# Antibody variants against a bacterial DUF2132 domain-containing protein

An arginine on a helix of the target, a bacterial DUF2132 domain-containing protein, lay where the third complementarity-determining regions (CDRs) of an antibody's heavy and light chains met. Variants of this antibody Fv were ranked in turn, each against the best design so far. All structures and effects on binding were computed, and none was measured.

Target sequence: MPGEQPNNPLHGVTLKAMLTELVERRGWEQLASRIDIRCFRIDPSISSALKFLRRTDWARVKLERLYLADLRRRRRRDEGGSSGASSDARPLSP

Starting Fv: VH: QITLKESGPTLVKPTQTLTLTCTFSGFSLSTSGVGISWIRQPPGKALEWLALIQDNGGSANNPSLKSRLTVTKDTSKNQVVLTMTNMDPVDTATYYCARAYRFQGLDYWGQGTLVTVSS VL: DIQMTQSPSSLSTSVGDRVTITCRASQGIDIMLAWYQQKPGKAPKLLIYEASNLQSGVASRFSGSGSGTDFTFTISSLQPEDVATYFCQQGVMSWYTFGQGTKLEIK

A model of the two together, with the target as the first chain:
């Protein structure tokens, strides 16, 4: 298929999944400090934030960029860390 | 009934620090979704938002002024305090506090206090 | 930053006329827009929130519409007590941004 981008890190990742993971890892307060919009500060919820993000392209792009930056940071830790990072991911089978 | 009132000095000299207190009644800052905003208006000019402090302690300052502004609250006294450092004659304005409730805008305002910055 | 631009900056019209004021946001704000009335020497008064919701106790001749970047405030039939300056305000960022105001006068 011409025009497809192999290795798109957002392939198959929904906006809800990105937001949920960001909120789980950072909490609403830290998320709001990075993306300084009111719906992350005032009575925030996944539902209300998704409604806003779906209607507001510039805000959604900021969320995606933050998600990708966090993903790259986790990948760098896994690749550049001590040998323990791979060991933790591979418990010995029975 | 919901009321807010600004108090503090009405005359400040250049370089001094301004401290204003918003005292309110008829609602509590412990209520979810409630916050207090500070807004100023130079004579004959547009409204300029300064700062917000919320029920959860979260705060935000106008980015163009943020190093000059501090906002704190005392929920038990129904008070919010704005501190603004290094005052200049261009900061002469009427200063308001107003209630921010969720996304309903600034639904209740104090009467405002004129602060003049002059030698 | 989201800039709010009101039009016109001033308006002079007759009692009973329909008044229209517009507000444009530099970026999408969904429906997170409020309208305020300010009479001389007084604090602003909230009239409309979330673009079209009439605040309690506000006369029904006031209305608002719009979403995204383009918003309209209407007075269906101007009354003498409506002489004031009107401001729009975005509520999407952690900091609010106000329009520069529209001064409404009666001929």
């Amino acid at each position: 298929m011409p025009g497809e981008q192999p290795n798109n890190p957002l392939h198959g990742v929904t906006l809800k999944a990105m937001l949920t993971e960001l909120v789980e890892r950072r909490g609403w307060e830290q998320l709001a400090s990075r993306i300084d919009i009111r719906c992350f500060r005032i009575d925030p919820s996944i539902s209300s934030a998704l409604k806003f993000l779906r209607r507001t392209d510039w805000a959604r792009v900021k969320l995606e960029r933050l998600y990708l930056a966090d993903l790259r940071r986790r990948r760098r830790r896994d690749e550049g860390g001590s040998s323990g990072a791979s060991s933790d991911a591979r418990p010995l089978s029975p | 009934q919901i009321t807010l009132k600004e108090s503090g000095p009405t005359l400040v000299k250049p370089t001094q620090t301004l401290t204003l207190t918003c005292t309110f009644s008829g609602f509590s800052l412990s209520t979810s979704g409630v916050g207090i905003s500070w807004i100023r208006q130079p004579p004959g000019k547009a409204l300029e938002w300064l700062a917000l402090i919320q029920d959860n302690g979260g705060s935000a300052n106008n980015p163009s002024l943020k190093s000059r502004l501090t906002v704190t609250k005392d929920t038990s006294k129904n008070q919010v305090v704005l501190t603004m450092t290094n005052m200049d004659p261009v900061d002469t304005a009427t200063y308001y506090c107003a209630r921010a409730y969720r996304f309903q805008g600034l639904d209740y305002w104090g009467q405002g206090t004129l602060v003049t910055v002059s030698s | 930053d989201i800039q709010m631009t009101q039009s016109p900056s001033s308006l002079s019209t007759s009692v009973g006329d329909r008044v229209t004021i517009t507000c444009r946001a530099s970026q999408g704000i969904d429906i997170m827009l409020a309208w305020y009335q300010q009479k001389p020497g007084k604090a602003p008064k909230l009239l409309i929130y979330e673009a079209s919701n009439l605040q309690s106790g506000v006369a029904s001749r006031f209305s608002g519409s719009g979403s995204g970047t383009d918003f309209t405030f209407t007075i269906s039939s101007l009354q003498p007590e409506d002489v004031a300056t009107y401001f729009c305000q975005q509520g999407v960022m952690s900091w609010y941004t106000f329009g520069q105001g529209t001064k409404l006068e009666i001929k």

Residues were numbered sequentially along each chain, without an antibody numbering scheme. In the starting model, target Arg38 was surrounded by heavy-chain Phe103 and by light-chain Val92, Met93, Ser94 and Tyr96. CDR-H3 also reached target Ile42 and Asp43, while CDR-L1 lay against target Phe52, Arg55 and Trp58.

## Heavy-chain Arg102 to Trp

Arg102 of CDR-H3 rested against target Ile42 and formed a salt bridge with target Asp43. Replacing it with Trp was predicted to be strongly deleterious. The variant could not be placed reliably on the target, so its contacts were unknown. Loss of the charge pair and the bulk of a rigid indole were both plausible causes.

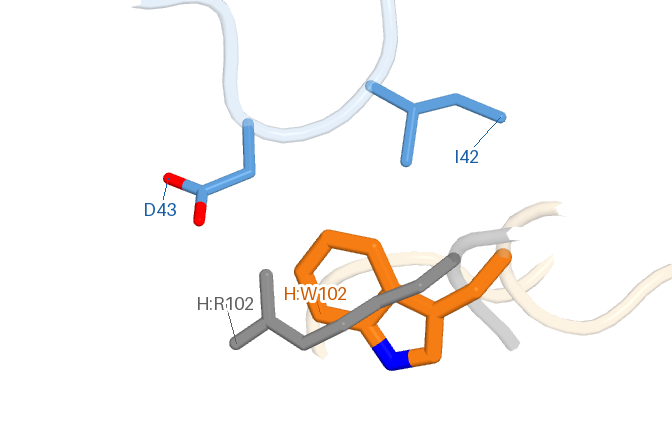
Heavy-chain Arg102 to Trp, with the old side chain in gray, the new one in orange, and target Ile42 and Asp43 in blue. Only one of the repeated predictions is pictured each time, with dashes for its possible hydrogen bonds; the description keeps to bonds found in a majority of the models.

## Light-chain Met93 to Thr

In CDR-L3, Met93 lay against target Trp58 and hydrogen-bonded through its backbone to target Arg38. The edit to Thr was predicted to be beneficial and was carried forward. Thr93 exchanged those contacts for packing against target Asp36, while neighbouring light-chain Ser94 gained a backbone hydrogen bond to that aspartate and lost its bond to target Arg41. The short, β-branched side chain may have helped the loop settle toward the aspartate.

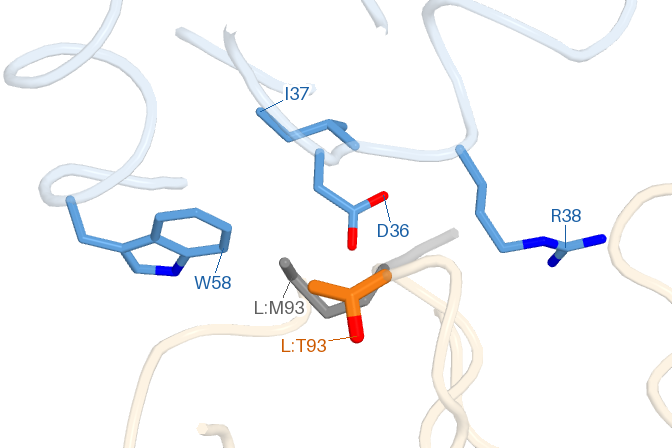
Light-chain Met93 to Thr, with target Asp36, Ile37, Arg38 and Trp58.

## Heavy-chain Gln54 to Trp

Gln54 of CDR-H2 only grazed target Arg41 and Ile42. A Trp in its place was predicted to be neutral and was not kept. Despite its size, the new ring merely brushed target Arg41, which suggested that it added little useful surface.

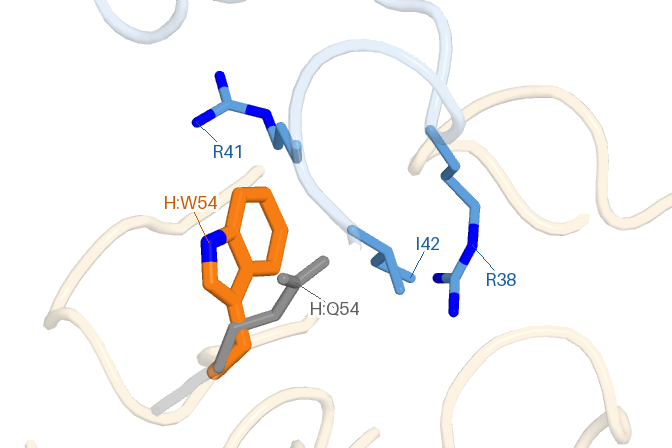
Heavy-chain Gln54 to Trp, with target Arg38, Arg41 and Ile42.

## Light-chain Gly28 to Leu and Ser94 to Lys

This variant put Leu in place of CDR-L1 Gly28, whose backbone hydrogen-bonded to target Trp58, and Lys in place of CDR-L3 Ser94, which held target Asp36 through both backbone and hydroxyl. Together the edits were predicted to be strongly deleterious, and no trustworthy model of the complex emerged. Lys may have been too long to reproduce the serine's close hydrogen bonding, or Leu may have distorted a loop shaped by glycine. The two effects could not be separated.

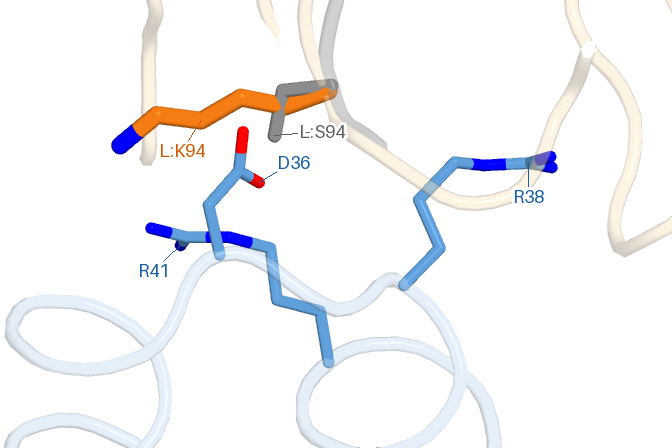
Light-chain Ser94 to Lys, with target Asp36, Arg38 and Arg41.

## Light-chain Thr93 to Ile and Trp95 to Glu

Within CDR-L3, Thr93 sat against target Asp36, which Trp95 scarcely reached. Changing them to Ile and Glu, respectively, was predicted to be neutral, and neither edit was retained. Ile93 kept the aspartate contact and extended to target Trp58, but light-chain Val92 lost its own packing on that ring, so gain and loss may have cancelled. Glu95 remained at the margin of the interface.

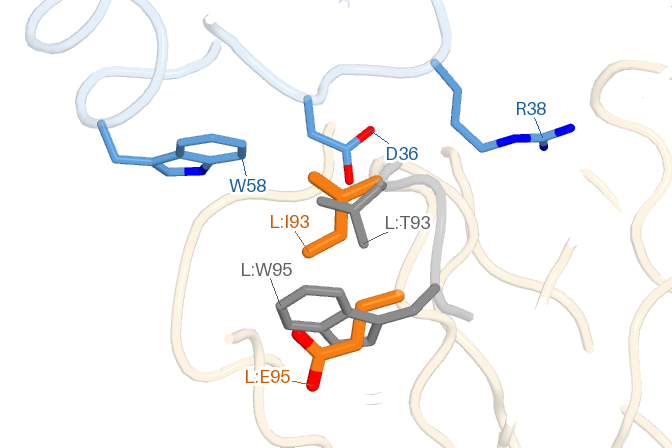
Light-chain Thr93 to Ile and Trp95 to Glu, with target Asp36, Arg38 and Trp58.

## Light-chain Tyr96 to Phe

Tyr96 of CDR-L3 both packed against and hydrogen-bonded to target Arg38 in the best design so far. Removing its hydroxyl by an edit to Phe was predicted to be beneficial, and Phe96 joined Thr93 in the light chain. The ring stayed against the arginine without the hydrogen bond. Aromatic packing thus seemed the useful part, and the hydroxyl may have cost more to strip of water than its bond returned.

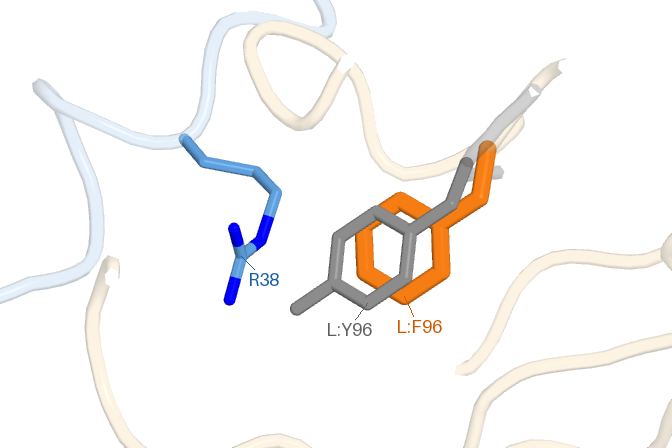
Light-chain Tyr96 to Phe, with target Arg38.

## Heavy-chain Gln54 to Trp, with light-chain Phe96 in place

Heavy-chain Gln54, now in only faint contact with target Arg38, was again changed to Trp. The edit was predicted to be deleterious in this background and was set aside. The indole packed against target Arg38, Arg41 and Ile42, an apparent gain that did not explain the result. The same edit could evidently fare differently as its surroundings changed.

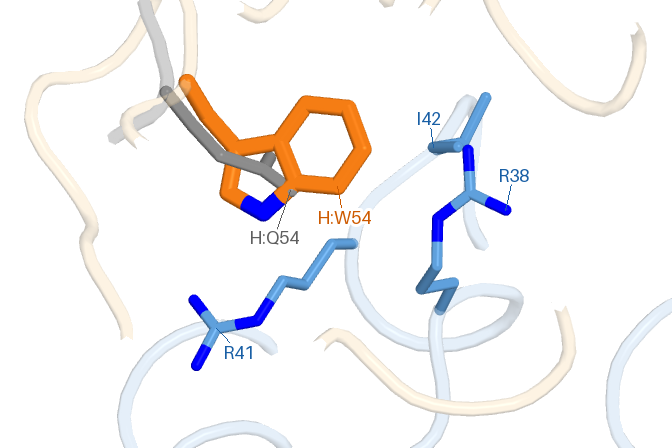
Heavy-chain Gln54 to Trp, beside target Arg38, Arg41 and Ile42.

## Heavy-chain Ala100 to Gln and Arg102 to Tyr

In CDR-H3, Gln replaced Ala100, which hardly touched target Arg38. Tyr replaced Arg102, which by now made a backbone hydrogen bond to target Arg38 alongside its contacts with target Ile42 and Asp43. The pair was predicted to be strongly deleterious. Tyr102 preserved the backbone bond and lay against both Ile42 and Asp43, but it could not form the salt bridge. Gln100 made only glancing contacts, and light-chain Thr93 lost its packing on target Asp36. The missing positive charge was the likeliest cause, consistent with the Trp102 variant, although Gln100 may have contributed.

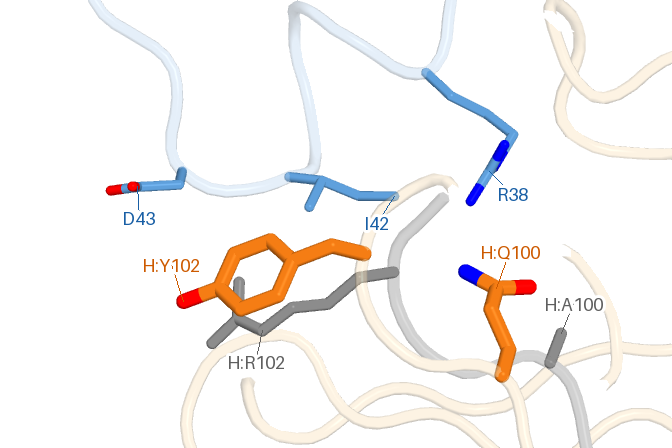
Heavy-chain Ala100 to Gln and Arg102 to Tyr, with target Arg38, Ile42 and Asp43.

## Light-chain Thr93 to Lys

Light-chain Thr93, resting on target Asp36, was changed to Lys. This single edit was predicted to be strongly deleterious. The longer side chain left the aspartate and lay along target Trp58, bringing its positive charge near target Lys62. Repulsion probably accounted for much of the penalty, since uncharged Ile had reached the same tryptophan in a neutral variant.

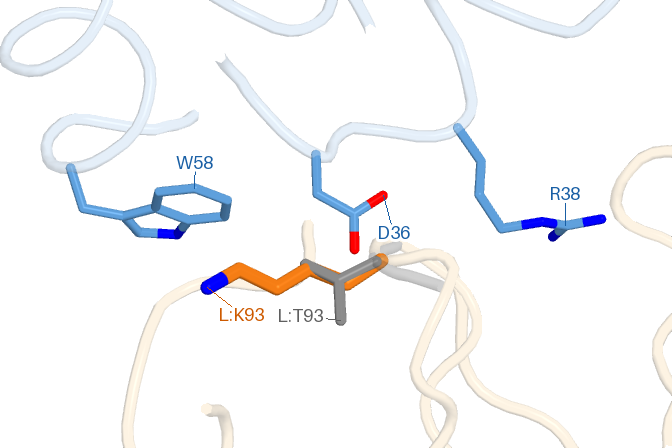
Light-chain Thr93 to Lys, with target Asp36, Arg38 and Trp58.

## Heavy-chain Arg102 to Lys and light-chain Trp95 to Arg

Heavy-chain Arg102, which engaged target Arg38, Ile42 and Asp43, became Lys, while light-chain Trp95, at the fringe of target Asp36, became Arg. The combination was predicted to be beneficial, and both edits were carried forward. Lys102 retained the backbone hydrogen bond, the packing and the salt bridge, whereas Arg95 stayed peripheral. Elsewhere, light-chain Ser94 came to rest against target Arg38, and light-chain Val92 lost its packing on target Trp58. Conserving the charge probably made Lys acceptable, but the gain could not be assigned to either edit alone.

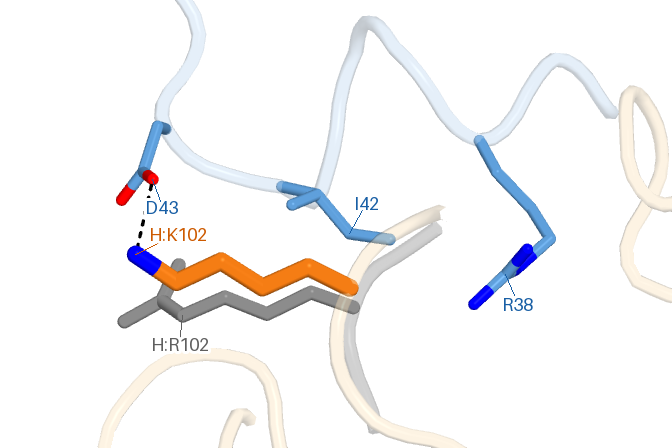
Heavy-chain Arg102 to Lys, with target Arg38, Ile42 and Asp43.

## Heavy-chain Asn56 to Asp

Asn56 of CDR-H2 hydrogen-bonded to the backbone of target Arg41. Its conversion to Asp was predicted to be neutral, so Asn remained. Asp56 formed a salt bridge with the same arginine instead, apparently trading one polar interaction for another of similar worth.

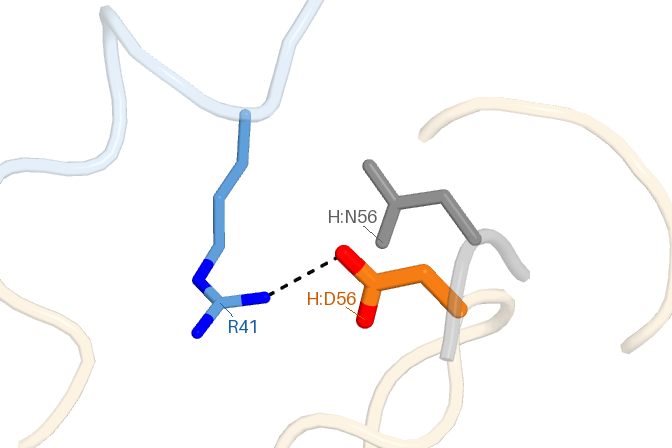
Heavy-chain Asn56 to Asp, with target Arg41.

## Light-chain Arg95 to Glu

Light-chain Arg95 made only slight contact with target Asp36. Reversing its charge with Glu was predicted to be neutral, leaving the best design so far unchanged. Glu95 placed a negative charge near the aspartate, and light-chain Ser94 no longer packed on target Arg38. Tolerance of both changes suggested that neither the charge at position 95 nor that packing mattered much.

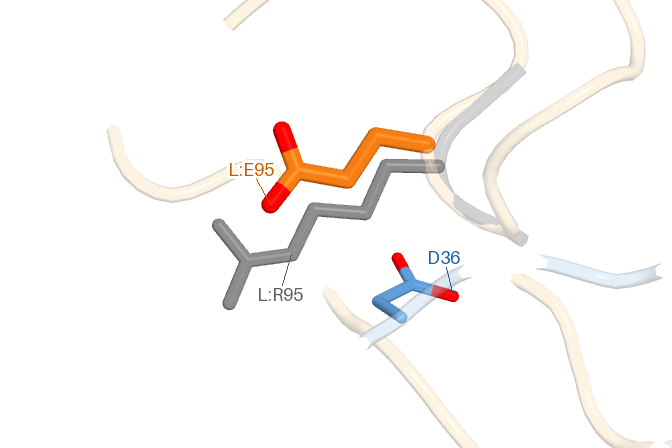
Light-chain Arg95 to Glu, with target Asp36.

## Heavy-chain Asn56 to Gln

An edit to Gln lengthened heavy-chain Asn56, the amide bonded to the backbone of target Arg41. The variant was predicted to be neutral and was not adopted. Gln56 lost the hydrogen bond and only skimmed that arginine, and the packing of light-chain Ser94 on target Arg38 also disappeared. The bond from position 56 therefore appeared dispensable.

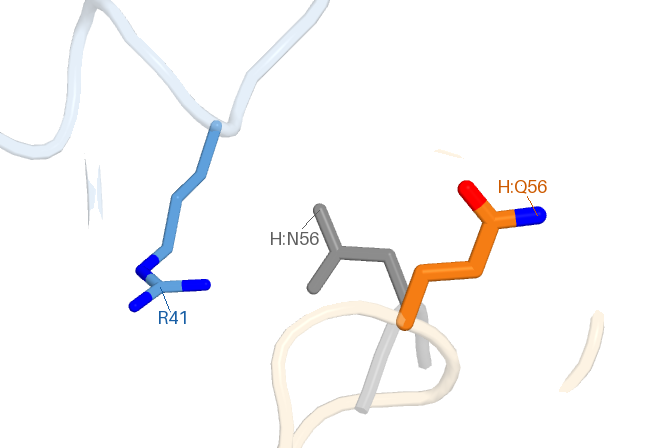
Heavy-chain Asn56 to Gln, with target Arg41.

## Light-chain Val92 to Tyr and Thr93 to Tyr

Light-chain Val92 shared a main-chain hydrogen bond with target Arg38 and leaned on target Phe52. Light-chain Thr93 by this stage only lightly touched target Asp36, Arg38 and Trp58. Placing Tyr at both positions was predicted to be strongly deleterious, and the binding geometry could not be modelled with confidence. Adjacent aromatic rings may have crowded a stretch of CDR-L3 whose backbone had to approach the target closely, though neither was tested alone.

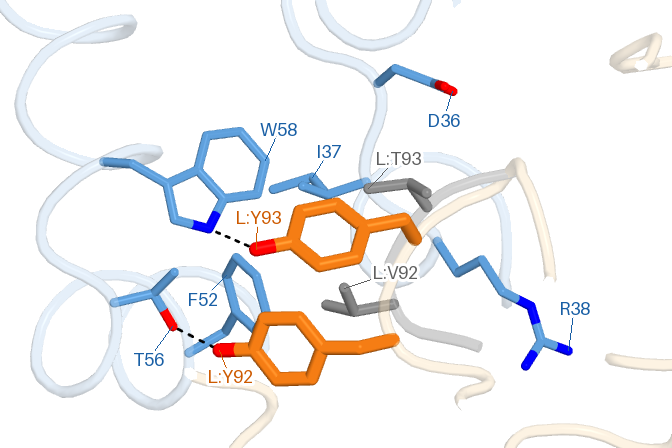
Light-chain Val92 to Tyr and Thr93 to Tyr, with target residues including Asp36, Arg38, Phe52 and Trp58.

## Light-chain Gly28 to Gln and Val92 to Met

Gln replaced light-chain Gly28, the backbone partner of target Trp58, and Met replaced light-chain Val92, which contacted target Arg38 and Phe52. These edits were predicted to be deleterious and were dropped. Both positions kept their earlier interactions, and Gln28 added packing on target Thr56 and a hydrogen bond to the backbone of target Arg55. The contacts did not account for the decline, although ordering longer, more flexible side chains may have carried a cost.

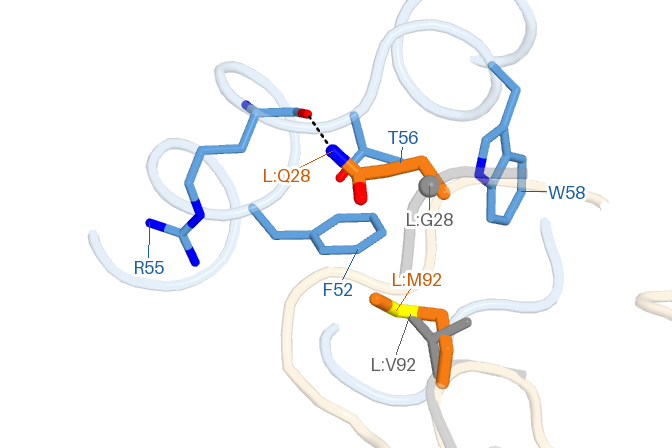
Light-chain Gly28 to Gln and Val92 to Met, with target Phe52, Arg55, Thr56 and Trp58.

## The combined edits and the target's preferences

The best design overall combined heavy-chain Arg102 to Lys with light-chain Met93 to Thr, Trp95 to Arg and Tyr96 to Phe. Relative to the start, this set was predicted to be strongly beneficial, and its interface was modelled with confidence.

Final Fv: VH: QITLKESGPTLVKPTQTLTLTCTFSGFSLSTSGVGISWIRQPPGKALEWLALIQDNGGSANNPSLKSRLTVTKDTSKNQVVLTMTNMDPVDTATYYCARAYKFQGLDYWGQGTLVTVSS VL: DIQMTQSPSSLSTSVGDRVTITCRASQGIDIMLAWYQQKPGKAPKLLIYEASNLQSGVASRFSGSGSGTDFTFTISSLQPEDVATYFCQQGVTSRFTFGQGTKLEIK

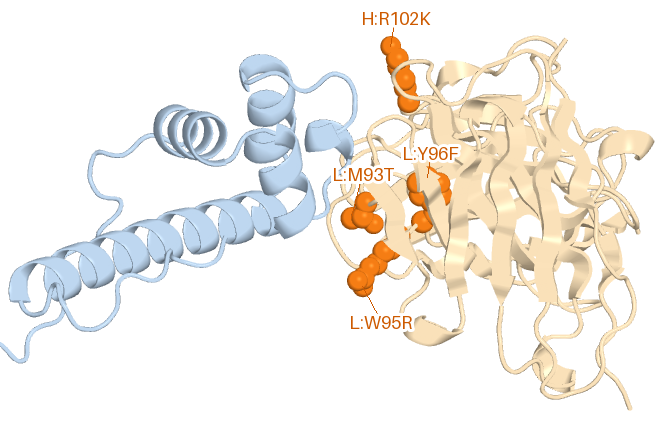
The whole final complex, with the target in pale blue, the binder in pale orange and side chains that differ from the start as orange spheres.

The predictions favored a binder that enclosed target Arg38 with the aromatic rings of heavy-chain Phe103 and light-chain Phe96, and with backbone hydrogen bonds from heavy-chain position 102 and light-chain Gly91 and Val92. Phe was preferred to Tyr at light-chain position 96. Heavy-chain position 102 was best served by a long, positive side chain, Lys or Arg, that could lie on target Ile42 and pair with target Asp43. Near target Asp36, the favored light chain had β-branched Thr or perhaps Ile at position 93 and a small, hydrogen-bonding Ser at 94. Light-chain Gln27 and Gly28 met target Trp58, and light-chain Asp30 paired with target Arg55, although of these only Gly28 was varied.

Heavy-chain position 56 and light-chain position 95 tolerated the changes tried. The predictions argued against aromatic residues at heavy-chain position 102 and Lys at light-chain position 93, and Trp at heavy-chain position 54 was neutral at best. On the evidence of paired edits only, they also favored keeping light-chain positions 28, 92 and 94 compact, even where a larger side chain offered more contact.